The target is a TfoX N-terminal domain-containing protein from Cellulosimicrobium.

Target sequence: MAVSQDLADRVRAVLAPRAPFEERTMFGGLAFLVDGRMAVAISGDALMVRVGTGGRTAALERGARPMTMGTRTMAGWVVVDGPRLADTRELDAWVETGLQAARTARPRPPR

Starting minibinder sequence: SNKELFKALIMVDDWEGDYSDALAKGQSGFTLDEFFDYAIKKNNLEDLSKKDKAILKEVFKEEFSPYFD

Backbone model:
């Protein structure tokens, strides 16, 4: 279950002109964080994309799949399979979606 | 196993409703450990191994510790 380095390089190329970002390797995946929040992540050749709960319906209509763990659906995230990401315009659009969702994610309340 | 842990970590990052719960429960006297147990049950993660839960708890503490004393 190695992370696709081609996909990782392509995600870096989309993010670099748009926002500062941080990478974290964790548990067989590679997460990309913008403003301290995960925007997208790679597992194998699939892209996991933050869309927020308000963006879920539109993302599914765009051909993404729900992101699930066991029986739980992760309402703010979708999965885009590798064949769709061969289209550079699709990749660009999905990474932009995750970037904007991370930027609009609710900040932590102050203590 | 590793895939499920990775998905669980993304879930912690996207626990938007849980920030409101954390604030309320921290103010009502819950410990962070009690809130973690609540969150595990709420998200159907009770089947994770003890080792995997400990890893998830480390990330969870970083995210939610400001709301608890």
């Amino acid at each position: 279950m190695a992370v696709s380095q081609d996909l990782a390089d392509r995600v870096r190329a989309v993010l670099a002109p748009r926002a500062p970002f941080e990478e974290r390797t964790m548990f067989g995946g590679l997460a990309f964080l913008v403003d301290g929040r995960m925007a997208v992540a790679i597992s194998g050749d699939a892209l996991m994309v933050r869309v927020g709960t308000g963006g879920r319906t539109a993302a599914l209509e765009r051909g993404a799949r729900p992101m699930t763990m066991g029986t739980r659906t992760m309402a703010g995230w979708v999965v885009v399979d590798g064949p769709r990401l061969a289209d550079t315009r699709e990749l660009d659009a999905w990474v932009e979606t995750g970037l904007q969702a991370a930027r609009t994610a609710r900040p932590r309340p102050p203590r | 196993s590793n895939k499920e842990l990775f998905k669980a970590l993304i879930m912690v990052d996207d626990w938007e409703g849980d920030y409101s719960d954390a604030l309320a429960k921290g103010q009502s006297g819950f410990t962070l450990d009690e809130f973690f147990d609540y969150a595990i049950k709420k998200n159907n993660l009770e089947d994770l191994s003890k080792k995997d839960k400990a890893i998830l708890k480390e990330v969870f503490k970083e995210e939610f510790s400001p709301y608890f004393d």

All structures and outcomes described here are predictions from a structural model, plausible but untested by experiment.

The first trial makes the binder substitutions Met11→Glu + Asp69→Gln, and the modelled interface deteriorates. Met11, in helix 1, originally rests against the target's Met69, Arg72 and Met74, whereas the terminal Asp69 only grazes target Arg111. The variant cannot be placed reliably on the target. A carboxylate probably suits the methionine-rich surface poorly, although the effects of the two substitutions cannot be separated.

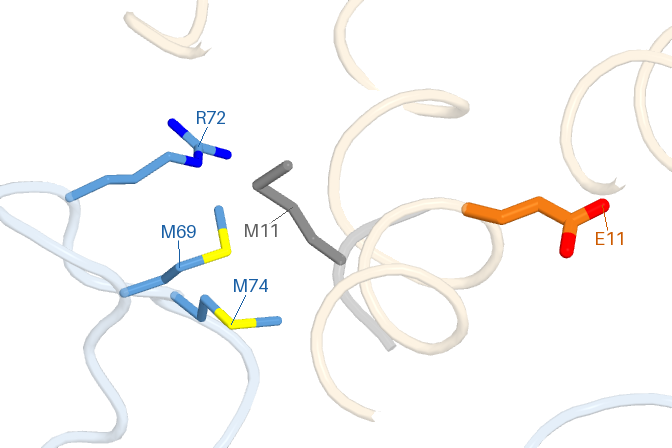
Met11→Glu beside target Met69, Arg72 and Met74, with the old side chain in gray, the new one in orange and target residues in blue. Throughout, dashed lines are the polar contacts of just the one model drawn; the text goes by what most predictions agree on, which may be fewer bonds.

With Phe6→Asn in trial 2, the modelled interface also deteriorates. The phenylalanine projects from helix 1 onto Gly29, Ala41 and Met48 in the target's strands, and no dependable binding pose emerges with asparagine. This largely nonpolar patch appears to need hydrophobic cover that a short amide cannot supply. The starting design remains the running best.

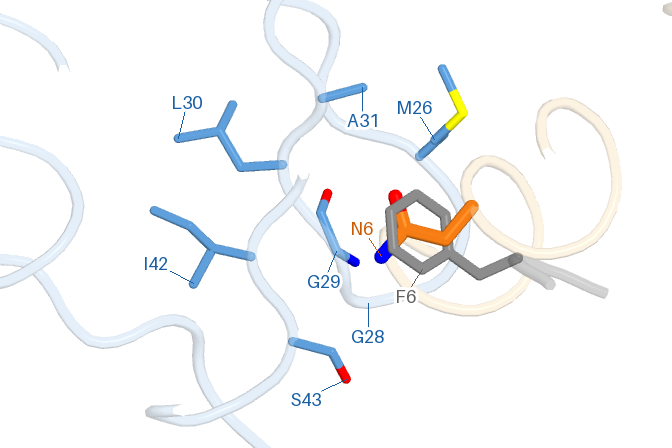
Phe6→Asn among target residues including Gly29, Leu30, Ala31 and Ser43.

Trial 3 introduces Leu5→Tyr + Asn44→Asp, and the modelled interface improves greatly. In helix 1, Tyr5 lies against target Phe27, as the leucine did. Loop residue 44, previously without a stable partner, now forms a salt bridge and a backbone hydrogen bond with target Arg72. The binder also shifts, bringing its Leu9 onto target Met38 and its Glu16 into a salt bridge with target Arg108, while its Asp13 loses a hydrogen bond to the Met38 backbone. The new charge pairs are a plausible cause, but aromatic packing by Tyr5 may contribute too. Both substitutions are carried forward.

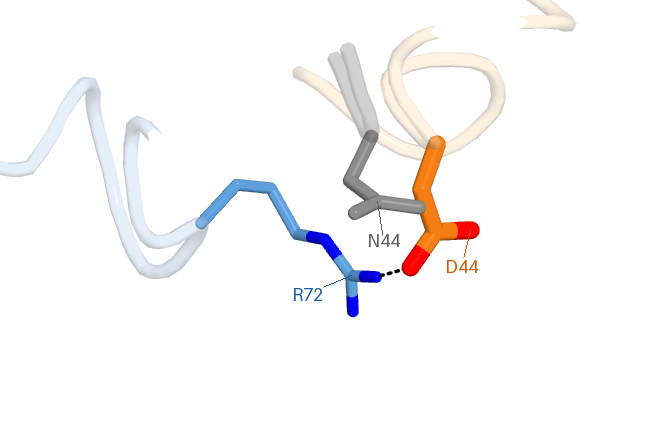
Asn44→Asp next to target Arg72.

Leu45→Trp + Val59→Tyr, in trial 4, makes the modelled interface deteriorate sharply. Loop residue 45 still leans on target Arg72, while residue 59 in helix 3 exchanges target Phe27 for Met26. The binder's Asp14 and Glu16 lose their salt bridges to target Arg37 and Arg108, respectively, which suggests that the added bulk disturbs the seating of helix 1.

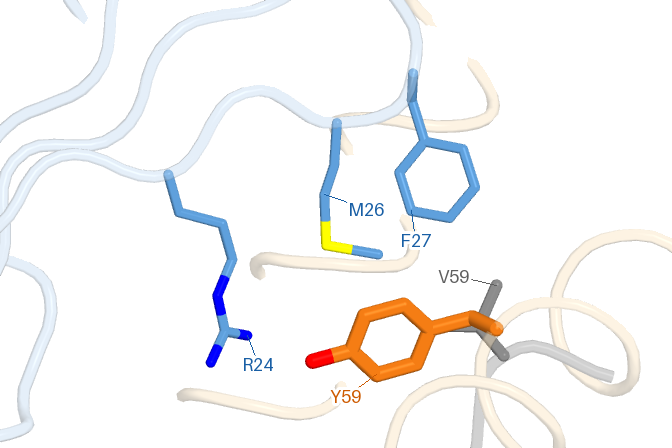
Val59→Tyr with target Arg24, Met26 and Phe27.

Trial 5 tests Tyr5→Phe + Lys42→Arg, and the modelled interface deteriorates severely. The first substitution removes the hydroxyl from the ring that meets target Phe27, and the second keeps a positive charge in helix 2 close to target Arg106. Both are conservative, yet the variant has no reliable pose, and the earlier contacts do not explain so large an effect.

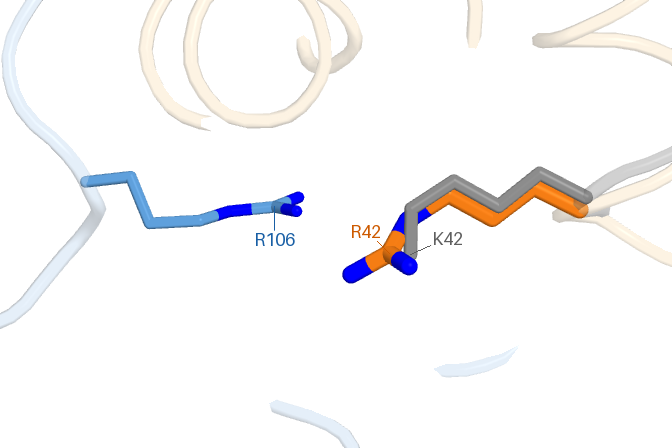
Lys42→Arg near target Arg106.

In trial 6, Gly17→Asp + Asp44→Trp brings a large deterioration of the modelled interface. Gly17 in helix 1 only skims target Arg37, Arg106 and Pro107, whereas Asp44 makes a salt bridge to target Arg72 that tryptophan cannot reproduce. Losing that bridge is a likely cost, though crowding at position 17 could also matter, and the variant's placement is too uncertain to tell.

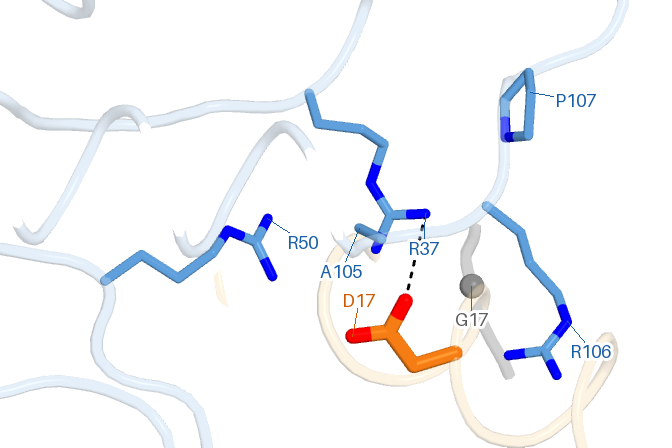
Gly17→Asp with target Arg37, Arg50, Arg106 and Pro107.

Trial 7 pairs Ser20→Leu + Tyr67→Trp, and the modelled interface deteriorates markedly. In the running best, Ser20 of helix 1 hydrogen-bonds to the backbone of target Pro107, and Tyr67 of helix 3 lies along target Pro109, Pro110 and Arg111. Leucine has no hydroxyl for that bond, and tryptophan may fit the proline-rich loop less well. Either could explain why no convincing pose is found.

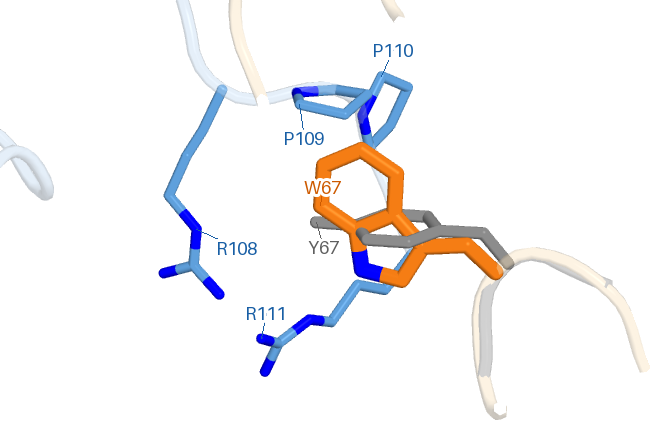
Tyr67→Trp alongside target Arg108, Pro109, Pro110 and Arg111.

Phe6→Met alone, in trial 8, leaves the modelled interface essentially unchanged. Methionine keeps contact with target Gly29 and Met48 but gives up Leu30, Ala41 and Ser43, while binder Asn2 gains hydrogen bonds to the target backbone at Met1 and Gly28. Set beside the asparagine result, this suggests that hydrophobicity matters more than aromaticity at position 6. The running best retains phenylalanine.

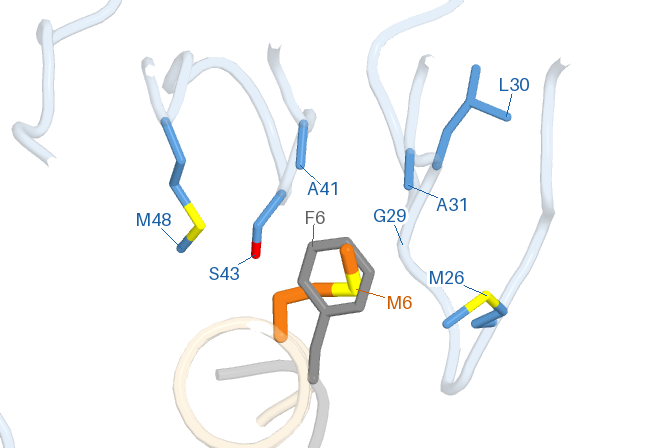
Phe6→Met against target Gly29, Leu30, Ala41, Ser43 and Met48.

Under Glu4→Asp + Asp13→Arg, both in helix 1, the modelled interface of trial 9 deteriorates greatly. Glu4 hardly reaches target Met69, but Asp13 sits against target Met38, near Arg37 and Arg50. The variant's binding mode is unresolved. Repulsion from a long cationic side chain among these arginines is a reasonable explanation, although neither substitution is tested alone.

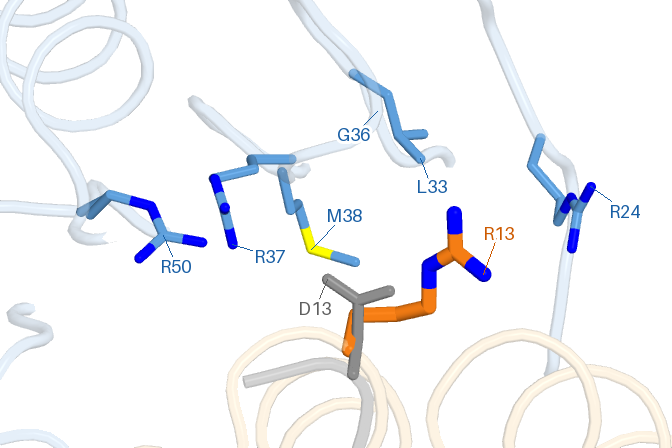
Asp13→Arg with target Arg24, Arg37, Met38 and Arg50.

Trial 10 combines Phe6→Met + Ile10→Phe, and the modelled interface deteriorates steeply. Ile10 in helix 1 nestles among target Met38, Met67, Met74 and Trp77, and the variant yields no trustworthy pose. Because methionine at position 6 is tolerated alone, the loss probably comes from the larger ring at position 10 or from altering both neighbouring side chains together.

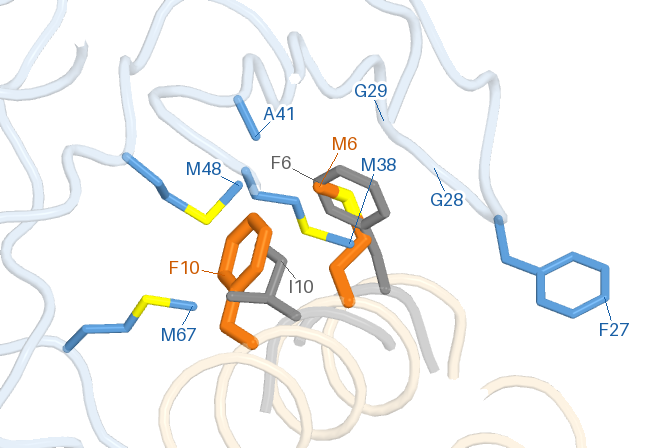
Phe6→Met + Ile10→Phe facing target Gly29, Met38, Ala41, Met48 and Met67.

Tyr5→Phe + Glu16→Asp follows in trial 11, where the modelled interface deteriorates strongly. Glu16 in helix 1 rests on target Arg108 and Pro109 and forms salt bridges with Arg108 and Arg111. Aspartate may be too short to do the same, but there is no reliable pose to confirm this. The shared result with trial 5 also hints that the Tyr5 hydroxyl matters.

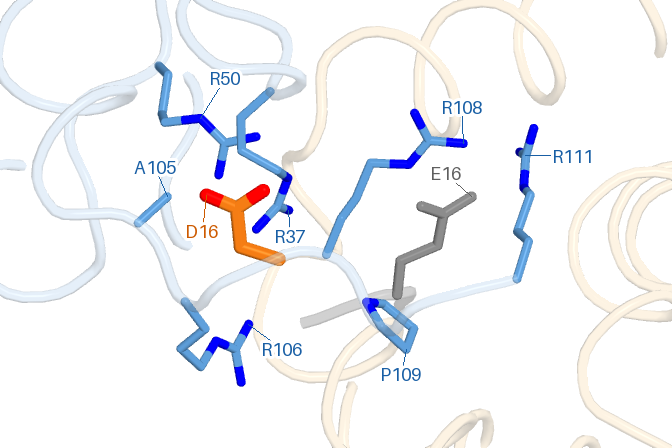
Glu16→Asp near target Arg106, Arg108, Pro109 and Arg111.

In trial 12, with Ile10→Phe + Glu16→Tyr, the modelled interface deteriorates. Phe10 reaches target Ala41 and Met48 but leaves Met74, while binder Phe6 loses target Leu30 and Met48, as though the two rings compete for space. Tyr16 preserves the packing on target Arg108 and Pro109 without the salt bridges, so either substitution could contribute.

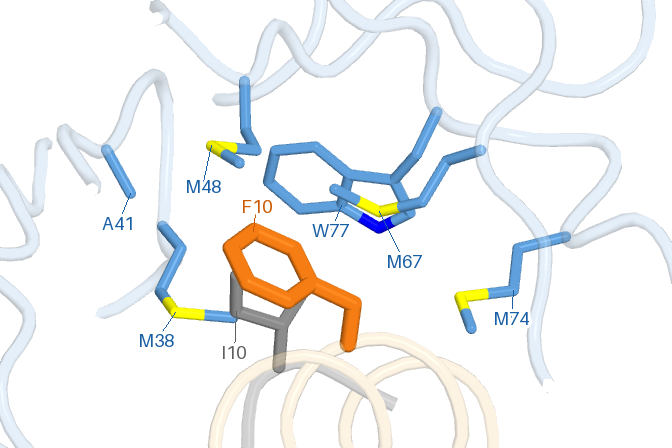
Ile10→Phe among target Met38, Ala41, Met48, Met67, Met74 and Trp77.

Trial 13 makes the single substitution Glu62→Gln, and the modelled interface improves. This helix 3 glutamate has no persistent target contact, and glutamine only brushes target Arg24, Met26 and Phe27. Some packing elsewhere is even lost, including that of binder Phe6 on target Ser43, so the contacts do not account for the gain. Gln62 joins the running best.

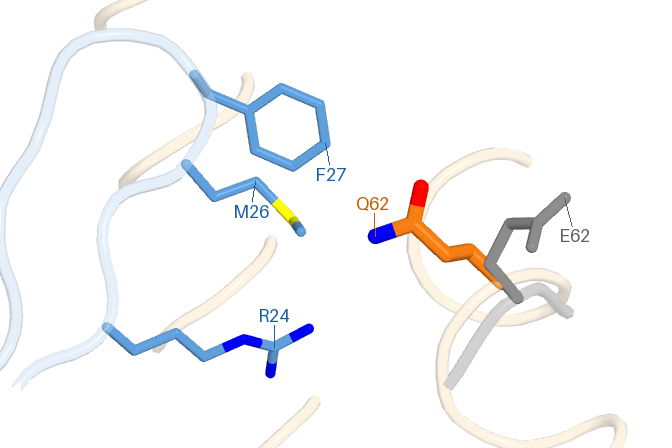
Glu62→Gln with target Arg24, Met26 and Phe27.

After Glu16→Gln in trial 14, the modelled interface is much the same. Glutamine still lies against target Arg108 and Pro109, and a hydrogen bond replaces the salt bridge to Arg108. The charge thus seems dispensable when length and hydrogen bonding are preserved. Glu16 stays in the running best.

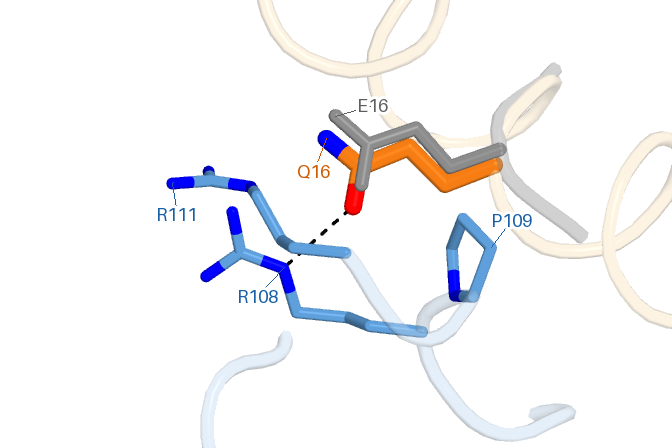
Glu16→Gln beside target Arg108, Pro109 and Arg111.

Trial 15 applies Glu16→Met + Glu63→Arg, and the modelled interface deteriorates. Met16 keeps the packing on target Arg108 and Pro109 but offers no polar bond. In helix 3, Glu63 had a salt bridge to target Arg24, whereas Arg63 puts positive charge near both Arg24 and Arg108. Repulsion is a likely cause, perhaps compounded by the change at position 16.

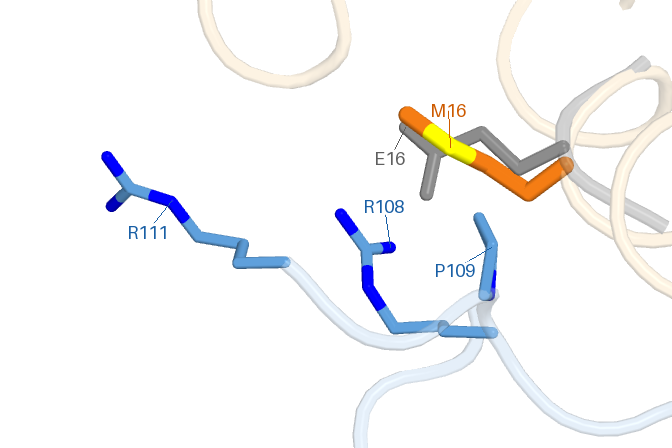
Glu16→Met beside target Arg108, Pro109 and Arg111.

The helix 1 substitutions Met11→Val + Leu23→Phe cause the modelled interface to deteriorate in trial 16. Met11 spans target Met69 and Met74, but valine reaches only Met74, and residue 23 loses its faint contact with target Pro109. Binder Asp13 also parts from target Arg37. Together with trial 1, this is consistent with a preference for a long, nonpolar side chain at position 11, though neither trial isolates it.

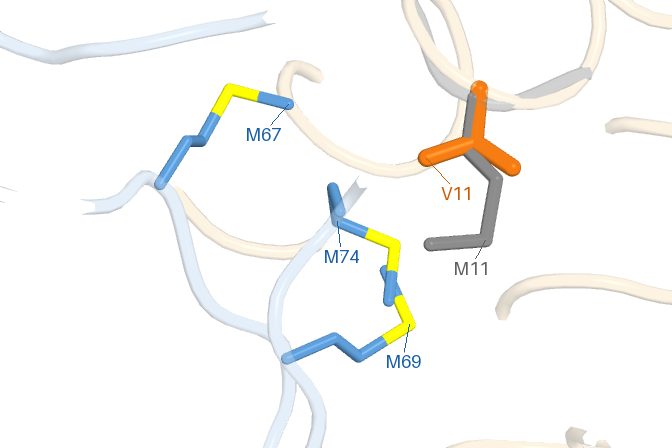
Met11→Val with target Met67, Met69 and Met74.

With Trp15→Phe + Phe64→Met in trial 17, the modelled interface improves. Neither position, in helix 1 and helix 3 respectively, makes lasting contact with the target before or after. Elsewhere, binder Ile10 gains packing on target Met38, Asp13 a hydrogen bond to that residue's backbone, and binder Asp21 contact with target Arg106, although binder Asp14 loses its salt bridge to target Arg37. The effect is presumably indirect, perhaps through repacking within the binder. Both substitutions are kept.

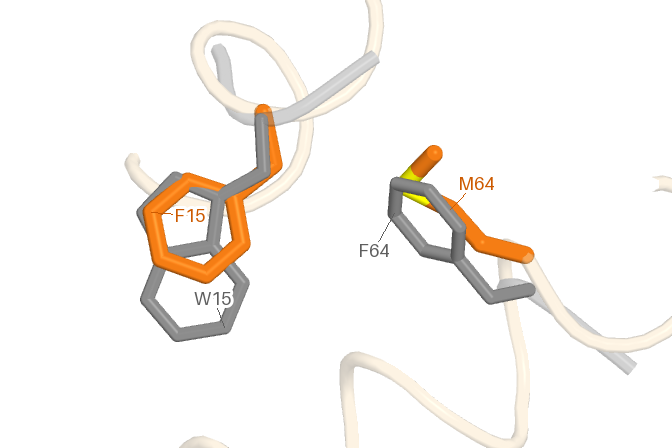
Trp15→Phe + Phe64→Met, with no target residue near enough to be drawn.

Trial 18 introduces Ala8→Thr + Asp13→His in helix 1, and the modelled interface deteriorates sharply. The binder adopts a different pose. Where Ala8 scarcely met target Met69, Thr8 contacts Met26 and Met69 and hydrogen-bonds to the target backbone at Phe27. However, His13 only grazes target Met74, forfeiting the aspartate's salt bridges to target Arg37 and Arg50 and its hydrogen bonds with Arg37 and Met38. As in trial 9, the acid appears important for positioning the helix, though Thr8 may also drive the rearrangement.

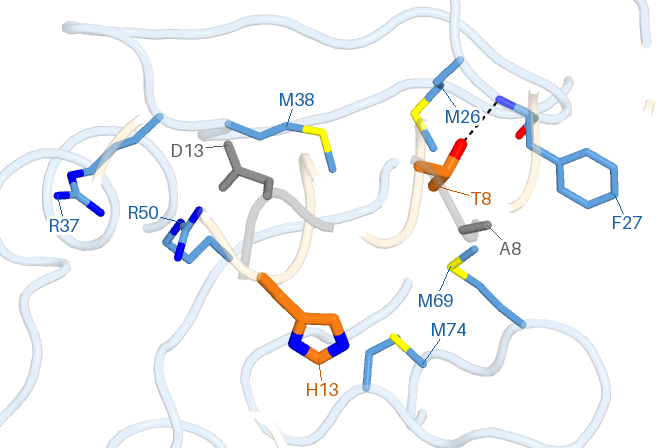
Ala8→Thr + Asp13→His with target Met26, Phe27, Arg37, Met38, Arg50, Met69 and Met74.

The best design overall is that of trial 17, carrying Leu5→Tyr + Trp15→Phe + Asn44→Asp + Glu62→Gln + Phe64→Met. Its modelled interface is confidently predicted and greatly improved over the start.

Final sequence: SNKEYFKALIMVDDFEGDYSDALAKGQSGFTLDEFFDYAIKKNDLEDLSKKDKAILKEVFKQEMSPYFD

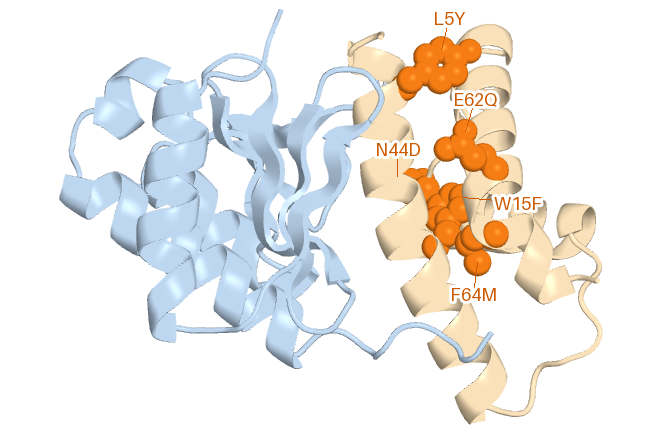
The whole final complex, with the target in pale blue, the binder in pale orange and side chains that differ from the start as orange spheres.

The predictions favor a binder whose first helix lays a hydrophobic face across the target's methionine-rich surface. Binder Tyr5 and Leu9 cover target Phe27, and position 6 takes phenylalanine or methionine over target Gly29 and Met48. Isoleucine at position 10 fits among target Met38, Met67, Met74 and Trp77, and methionine at position 11 spans target Met69 and Met74.

Around this face, they favor acids opposite the target's arginines: Asp13 with Arg37 and Arg50, Asp14 with Arg50, Asp21 with Arg106, Asp44 with Arg72, and Glu63 with Arg24. Binder position 16 accepts glutamate or glutamine beside target Arg108, while binder Ser20 and Tyr67 hold the proline-rich loop. Modest substitutions at or behind the rim, as at positions 15, 62 and 64, can also improve predicted binding. The predictions argue against a small polar residue at position 6. Less certainly, because the evidence comes from paired substitutions, they also disfavor replacing Tyr5 or Met11, losing the acids at positions 13, 44 and 63, and adding bulky aromatics at positions 10, 45 and 59.